The starting design is an antibody Fv that sits against Migration and invasion enhancer 1 with loops from both of its chains.

Target sequence: MTKVDVEYCGVCNYKRKCQELAQTVKSLCPDIDVHCHQGRRGSFEVTINDTLVHSKLQSMAFPDFQDVAQTVKDVDDGKKSPTSVSQQPITDCNLM

Starting design: VH: EVQLVESGGGLVKPGGSLRLSCAASGFTFRNYDMSWVRQTPEKRLEWVATILRVFGEKYFPDSVQGRFTISRDNAKNSLYLQMNSLRAEDTAVYYCARLLPEDTDEDESSWGQGTTVTVSS VL: DIVMTQTPLSLSVTPGQPASISCKSSQSLQYSSGKNLLNWYLQKPGQSPQLLIYLASNRASGVPDRFSGSGSGTDFTLKISRVEAEDVGVYYCLQDIESPLTFGGGTKVEIK

The two are predicted to dock like this:
């Protein structure tokens, strides 16, 4: 069973972002739950089967949620191993 | 020795603006998240803003969102709070702080001595 | 918002006697790994706040071992095993798990 975990910054109010990602994954993979948990300041760290596929702490960016969902589907279907996902453009609202 | 020294407080009318400064010394400033915390006349502590060390991400409570901004200049070891559209409820002593220890060997939080902001007609 | 409730509001203690301060949160402060994001600060008269305890139970550098923190989830306690004159002031808890960061209302400790 494919495991998807997200560590997110609670003080940054990224819980909603994690819920959006979870919904996006559920729409492609109805049987896969995304486990969101609070963690480090500035984090939005996505792992699939214990492999880190995105780090906001390193990249400054959120992941592309649709690419996360497609990667989860491909991993769950046995088509590939977890790999890094594409990222969203960096916005100024958290960096000013 | 860690020191944080705030300045820029004063008396201002409602709707006005002030810019607070904090001079930091005795530590490698760029390695730390920095915060502003205020203490009201009733002695309540209220968090005002945090700026992270990495990428300078910023966070505010709804009460000041859109009115206040926080910034840092790592070359000058300085933290700033720009306060706009000031209201009577913003009256407080404003502290510059290394508020939040991470789960690391960082074992000391430091607060400055504070600068007083009074918002009154 | 996470509400932080401190009790008592004030406490008069005979020197050398223990003191206990409660901080309760409206939501769990426990995150991954079981750590609790709850800090305690002391503001002595005429001074700015200083950190006493972080992650619910870790003493900050230079804090005497008569101070101890305990608790998890929503219920936290700061204990002073033998109160001294220098311990007078207002004690605040702070949660830093979720925005907005919120402090307790404070507990004033005095010497009888």
């Amino acid at each position: 069973m494919t495991k998807v975990d997200v560590e997110y910054c609670g003080v940054c109010n990224y819980k909603r972002k994690c819920q959006e990602l979870a919904q996006t994954v559920k729409s492609l993979c109805p049987d896969i739950d995304v486990h969101c948990h609070q963690g480090r300041r500035g984090s939005f760290e996505v792992t699939i089967n214990d492999t880190l596929v995105h780090s906001k702490l390193q990249s400054m960016a959120f992941p592309d949620f649709q690419d996360v969902a497609q990667t989860v589907k491909d991993v769950d279907d046995g088509k590939k191993s977890p790999t890094s996902v594409s990222q969203q453009p960096i916005t100024d609202c958290n960096l000013m | 020795e860690v020191q944080l020294v705030e300045s820029g407080g004063g008396l201002v009318k409602p709707g006005g603006s002030l810019r607070l400064s904090c001079a930091a010394s005795g530590f490698t400033f760029r390695n730390y998240d920095m915060s502003w915390v205020r203490q009201t006349p009733e002695k309540r502590l209220e968090w005002v803003a945090t700026i992270l060390r990495v990428f300078g991400e910023k966070y505010f409570p709804d009460s000041v969102q859109g009115r206040f901004t926080i910034s840092r200049d790592n070359a000058k070891n300085s933290l700033y709070l720009q306060m706009n559209s000031l209201r009577a409820e913003d009256t407080a002593v404003y502290y510059c702080a290394r508020l939040l220890p991470e789960d690391t060997d960082e074992d000391e939080s430091s607060w400055g001595q504070g600068t007083t902001v009074t918002v009154s007609s | 918002d996470i509400v932080m409730t401190q009790t008592p509001l004030s406490l008069s203690v005979t020197p050398g006697q223990p003191a206990s301060i409660s901080c309760k949160s409206s939501q769990s402060l426990q995150y991954s790994s079981g750590k609790n994001l709850l800090n305690w600060y002391l503001q002595k008269p005429g001074q700015s706040p200083q950190l006493l305890i972080y992650l619910a139970s870790n003493r900050a550098s230079g804090v005497p071992d008569r101070f101890s923190g305990s608790g998890s989830g929503t219920d936290f306690t700061l204990k002073i095993s033998r109160v001294e004159a220098e311990d007078v002031g207002v004690y605040y808890c702070l949660q830093d798990i979720e925005s907005p960061l919120t402090f307790g209302g404070g507990t004033k400790v005095e010497i009888k």

Every structure and every effect on binding here comes from a model's predictions, not from measurement. Binder residues carry H: (heavy chain) or L: (light chain), and target residues have no prefix. Numbering is sequential along each chain and follows no antibody scheme.

At the start, H:D33 and L:D96 form salt bridges with target R41, while H:L52 and H:L100 lie against it. CDR-H2 reaches C12, Y14, K56, M60 and the target's C-terminal end. CDR-L3 meets G10, V11 and Q38, and CDR-L1 covers H37 to G39.

Round 1 tries H:D33S in CDR-H1, where the aspartate rests against R41 and pairs with its charge. All told, the variant is predicted to bind far more weakly than the start. The model cannot place it reliably, so its contacts are unknown. Serine is shorter and neutral, and presumably cannot hold the arginine as a carboxylate does.

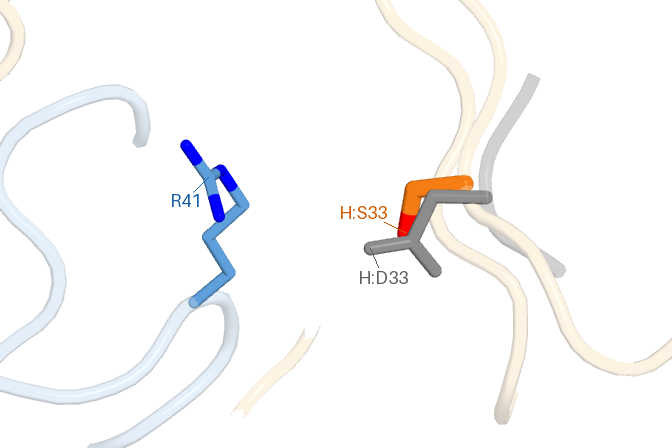
H:D33S beside R41, with the old side chain in gray, the new one in orange and target residues in blue. Throughout, dashed lines are the polar contacts of just the one model drawn; some don't hold up in repeat predictions, and the text doesn't count them.

Round 2 tries H:Y59N in CDR-H2, where the tyrosine lies against C12. Carrying this replacement, the modelled complex appears more stable than the start, and the variant becomes the current lead. Asparagine keeps the C12 contact and hydrogen bonds to the V11 backbone, suggesting that a small amide suits this stretch of main chain. Other shifts may contribute: the H:P101 backbone bonds to R41, L:E98 bonds to Y8 and L:S99 meets N13, while R41 loses its H:L52 contact and L:D96 salt bridge.

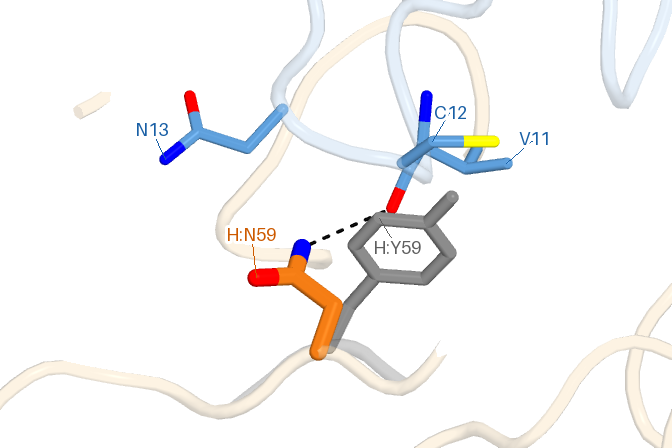
H:Y59N with V11, C12 and N13, the old binder laid onto the new pose.

Round 3 makes H:L100Q in CDR-H3, at a leucine that leans on R41. This binder is predicted to underperform the current lead. Glutamine only grazes R41, and the H:P101 backbone bond disappears, although H:E102 picks up contacts with the arginine. A nonpolar surface probably supports the long R41 side chain better than an amide does.

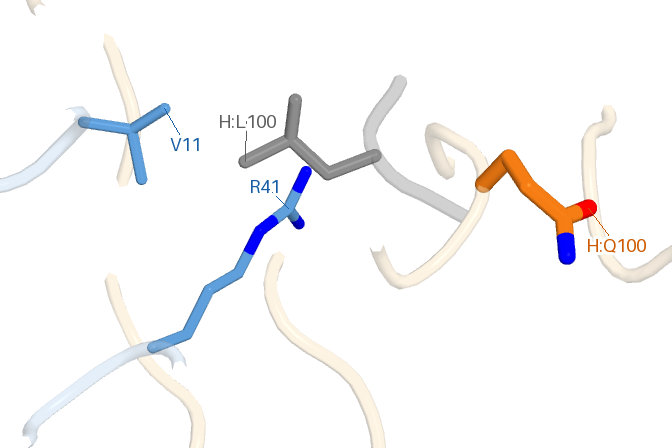
H:L100Q with V11 and R41.

Round 4 makes L:L101A in CDR-L3, where the leucine touches V11. Following the replacement, the complex is predicted to be less stable than with the current lead. Alanine has no consistent contact with the target, and CDR-H3 rearranges its hold on R41. A methyl group seems too short to maintain the hydrophobic contact with V11.

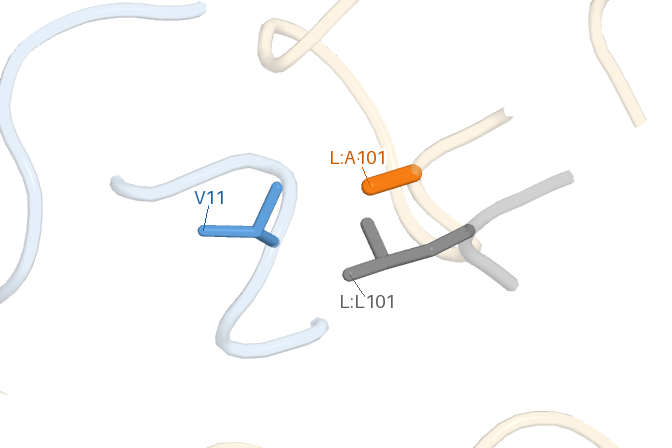
L:L101A beside V11.

Round 5 tests H:L52Y in CDR-H2, at a leucine that now only brushes C12 and G42. Versus the current lead, the variant is expected to be a far weaker binder. No dependable pose emerges. One possibility is that the site, however lightly engaged, has no room for an aromatic ring.

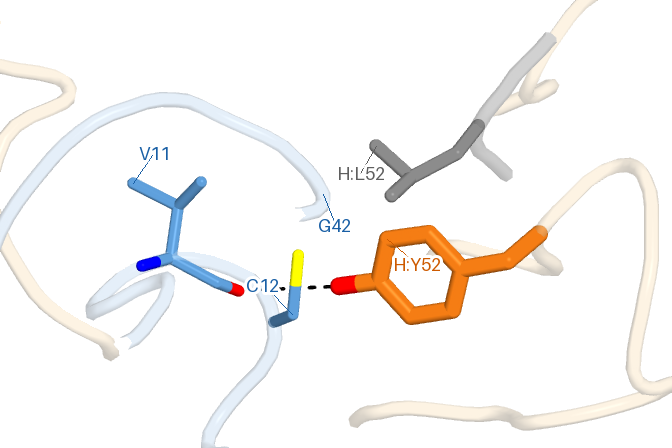
H:L52Y with V11, C12 and G42.

Round 6 tests H:G56W in the same loop, where glycine has only a glancing contact with N94. All told, predicted binding is about the same, and the current lead stays. Tryptophan lies against N94 and M96. These sit at the end of the target chain, which may be too mobile to reward extra packing.

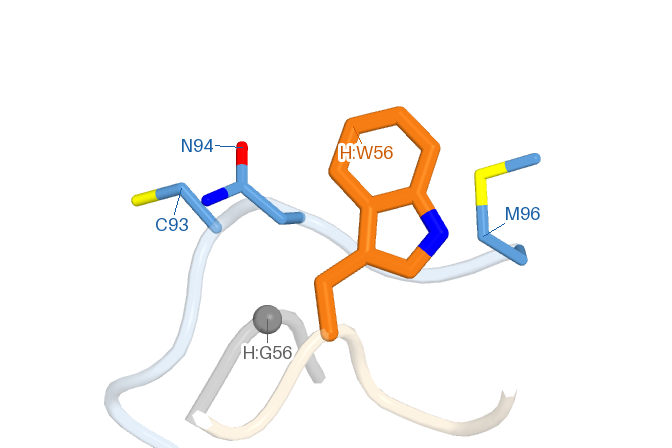
H:G56W with C93, N94 and M96.

Round 7 brings L:S32L to CDR-L1, where serine lightly touches H37 and Q38. Carrying it, the modelled complex appears about as stable as the current lead, and it is not kept. Leucine settles against H37, but nonpolar contact alone apparently adds little on this polar strand.

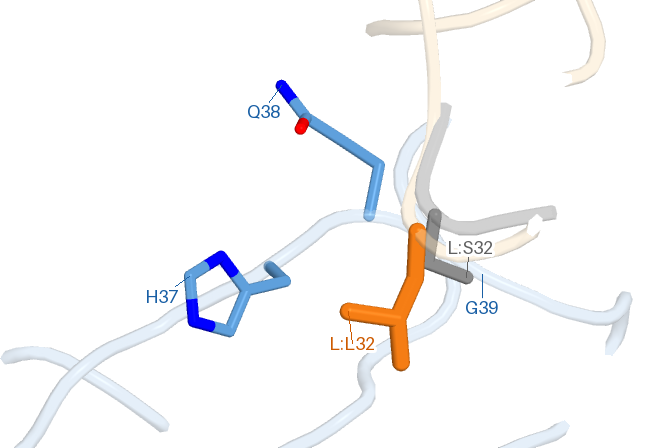
L:S32L with H37, Q38 and G39.

Round 8 tries H:F55Y in CDR-H2, where the phenylalanine rests on M60. This binder roughly matches the current lead in the prediction and is set aside. Tyrosine rests on M60 too, so the ring probably does the work and the hydroxyl is merely tolerated.

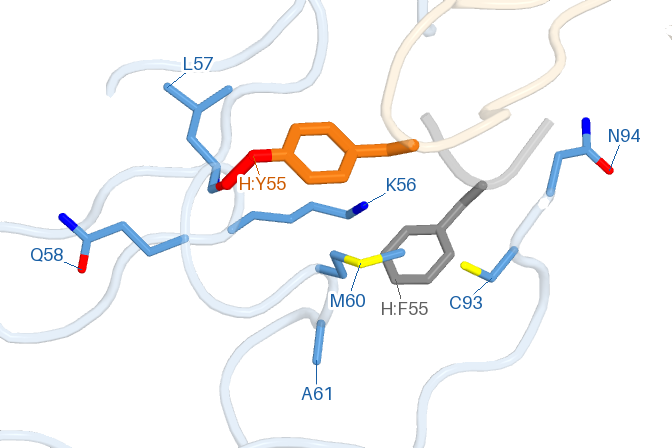
H:F55Y with nearby target residues, including K56, L57 and M60.

Round 9 combines H:F55Y with H:L100F, at residues that contact M60 and R41 respectively. Following both replacements, the computed complex is about equally stable, and the current lead stands. Both contacts survive, the tyrosine also reaches I90, H:V54 meets M60 and L:E98 meets G10, while the H:P101 backbone bond is lost. Taken with round 3, this suggests that H:100 accepts another hydrophobic side chain more readily than a polar one, though phenylalanine is not tested alone.

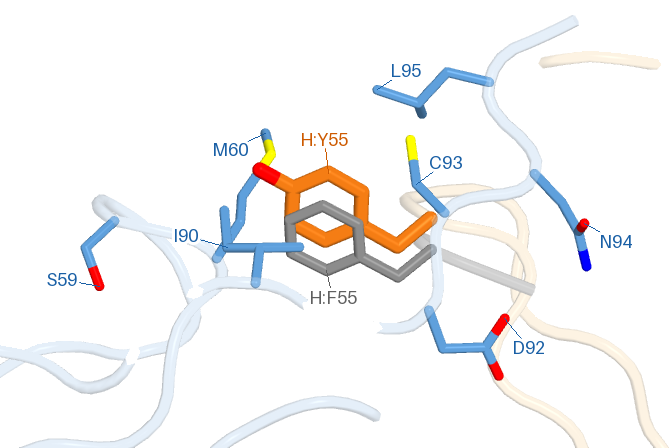
H:F55Y in the paired variant, with target residues including M60 and I90.

Round 10 makes H:P101E in CDR-H3, at the proline whose backbone hydrogen bonds to R41. Versus the current lead, the variant is expected to be the weaker binder. Despite its opposite charge, glutamate hardly reaches R41, and H:L100 loses its contact there as well. Round 9 loses the same backbone bond at no net cost, so the likelier cause is that proline shapes the loop around the arginine.

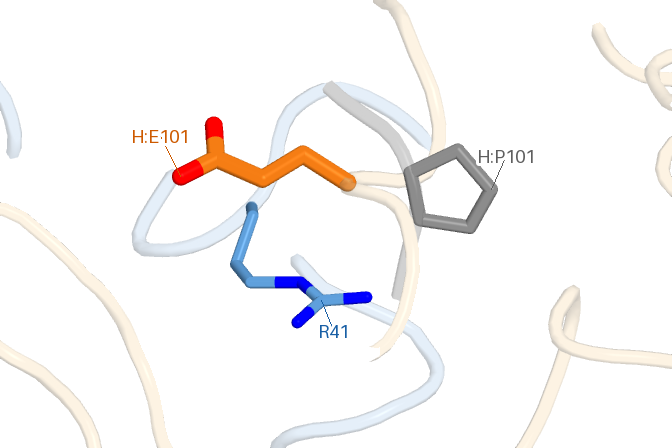
H:P101E beside R41.

Round 11 makes H:E57I in CDR-H2, where glutamate hydrogen bonds to Y14 and forms a salt bridge with K56. All told, the variant is predicted to bind far more strongly, and it becomes the current lead, with H:Y59N retained. Isoleucine nestles against C12, Y14 and G42. Around it, H:L52 regains R41, H:F55 reaches target L57 and L:Y31 bonds to the G39 backbone. The site seems largely hydrophobic, so the glutamate's polar bonds may not have repaid the cost of stripping water from its charge.

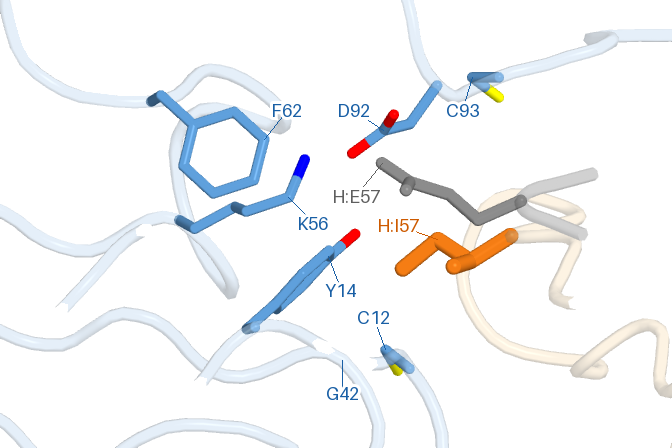
H:E57I with target residues including C12, Y14, G42 and K56.

Round 12 tests L:I97P in CDR-L3, where isoleucine lies against Q38. Carrying it, the modelled complex appears far less stable than the current lead. Proline only skims G10, V11 and Q38, while L:Y31 lets go of G39 and L:E98 of K15. Proline restricts the backbone and lacks an amide hydrogen, so it may distort this loop and disturb its neighbours.

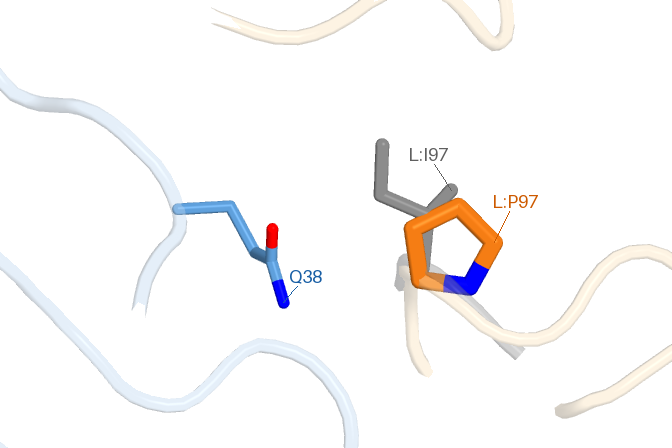
L:I97P beside Q38.

Round 13 pairs H:P101S with L:L101G. The proline bonds to R41 through its backbone, and the leucine touches V11. The binder with both is predicted to fall far short of the current lead, and its placement is too uncertain to give contacts. Both CDR3 loops may loosen, which would fit rounds 4 and 10, but the two effects cannot be separated.

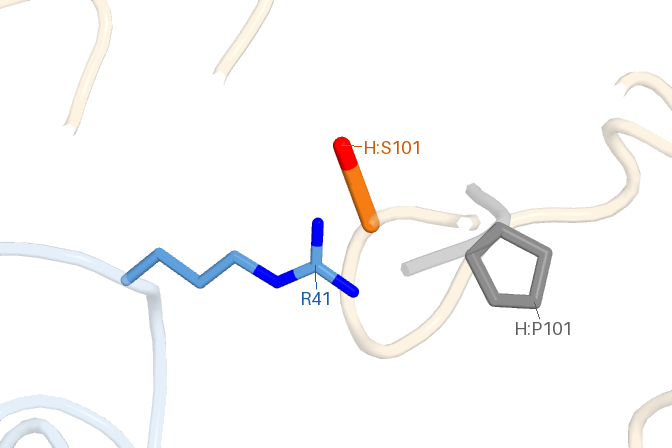
H:P101S beside R41, the variant laid onto the earlier design's pose.

Round 14 pairs L:Y31L with L:S32R in CDR-L1. The tyrosine covers Q38 and G39 and bonds to the G39 backbone, while the serine brushes H37 and Q38. Following these replacements, the complex is predicted to be more stable, and both join the current lead. Leucine keeps only the Q38 contact. Arginine forms a salt bridge with D5 and both lies against and hydrogen bonds to H37, and H:I57 now also touches D92. Since leucine at L:32 made little difference, arginine's reach and charge offer a plausible explanation, but neither replacement is tested alone.

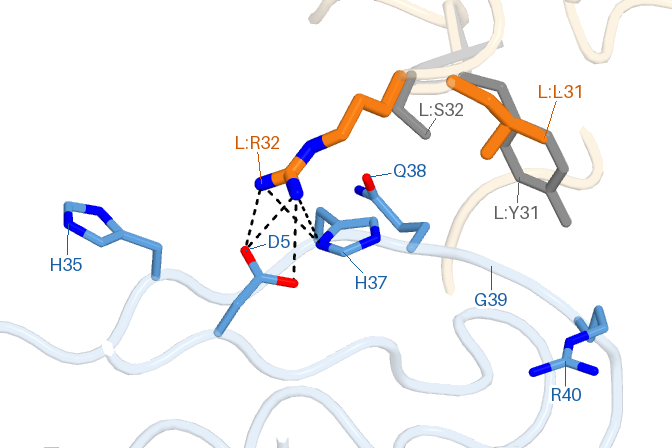
L:Y31L and L:S32R with target residues including D5, H37, Q38 and G39.

Round 15 tries L:S99T in CDR-L3, where serine touches N13 and shares a main-chain hydrogen bond with G10. Versus the current lead, the variant is expected to be a far weaker binder. Threonine keeps the G10 bond but contacts V11 in place of N13. L:L101 loses V11, H:L52 moves from R41 to C12, and H:F55 loses target L57. The added methyl probably crowds a tight spot and shifts both chains on the target.

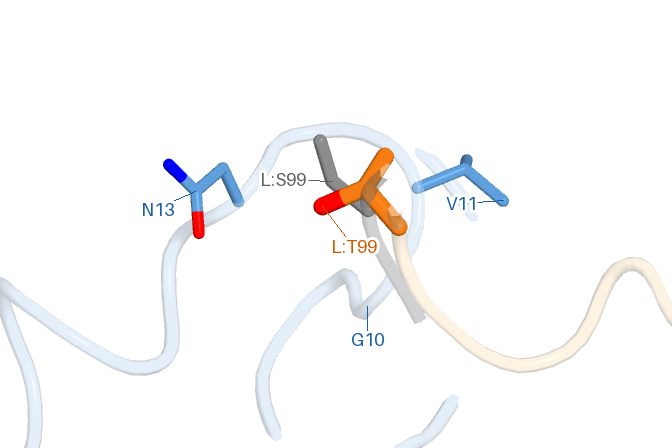
L:S99T with G10, V11 and N13.

Round 16 combines H:L52M with L:R32A. The leucine leans on R41, and the arginine engages D5 and H37. All told, the variant is predicted to bind far more weakly than the current lead. Alanine makes no lasting contact, and H:M52 leaves R41 while its backbone bonds to N94. H:F55 trades target L57 for G42, and H:I57 loses D92. The lost salt bridge, the rearranged CDR-H2 or both could be responsible.

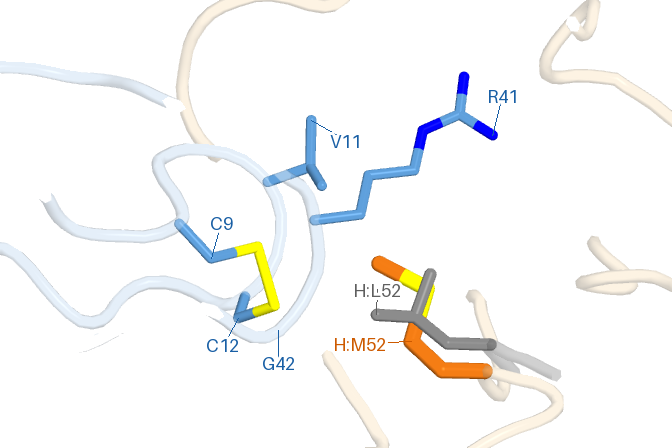
H:L52M with C9, V11, C12, R41 and G42.

The best design overall is the one from round 14, carrying H:E57I, H:Y59N, L:Y31L and L:S32R. It is predicted to bind far more strongly than the start, and its interface is modelled with confidence.

Final design: VH: EVQLVESGGGLVKPGGSLRLSCAASGFTFRNYDMSWVRQTPEKRLEWVATILRVFGIKNFPDSVQGRFTISRDNAKNSLYLQMNSLRAEDTAVYYCARLLPEDTDEDESSWGQGTTVTVSS VL: DIVMTQTPLSLSVTPGQPASISCKSSQSLQLRSGKNLLNWYLQKPGQSPQLLIYLASNRASGVPDRFSGSGSGTDFTLKISRVEAEDVGVYYCLQDIESPLTFGGGTKVEIK

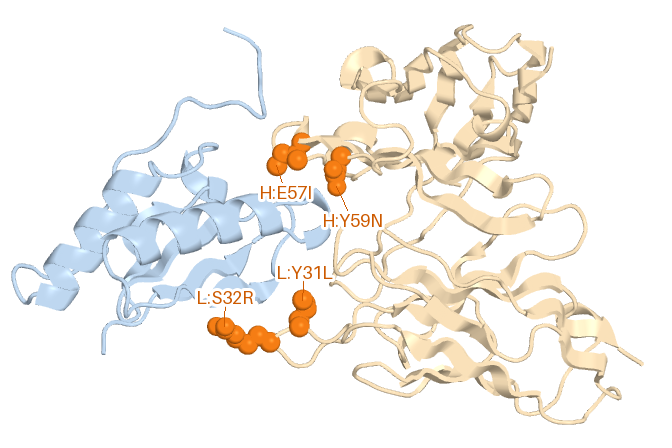
The whole final complex, with the target in pale blue, the binder in pale orange and the side chains that differ from the start as orange spheres.

The predictions favor a binder that surrounds R41, with an acid at H:33, leucine at H:52, a hydrophobic side chain at H:100 and proline at H:101. H:E102 also pairs with R41 in the final model. Against C12 and Y14 they favor a branched nonpolar residue at H:57, even at the price of a salt bridge. The stretch from G10 to N13 is best met by asparagine at H:59, a small serine at L:99 and leucine at L:101. On the target's strands, they favor isoleucine at L:97 against Q38, along with the pair of leucine at L:31 and arginine at L:32, which reaches D5 and H37. Either phenylalanine or tyrosine serves at H:55 against M60.

The predictions disfavor removing the H:33 charge, placing a ring at H:52, or putting polar side chains at H:100 and H:101. CDR-L3 appears especially intolerant of proline at L:97, branching at L:99 and shortening at L:101. Extra bulk against the target's C-terminal end brings no predicted gain.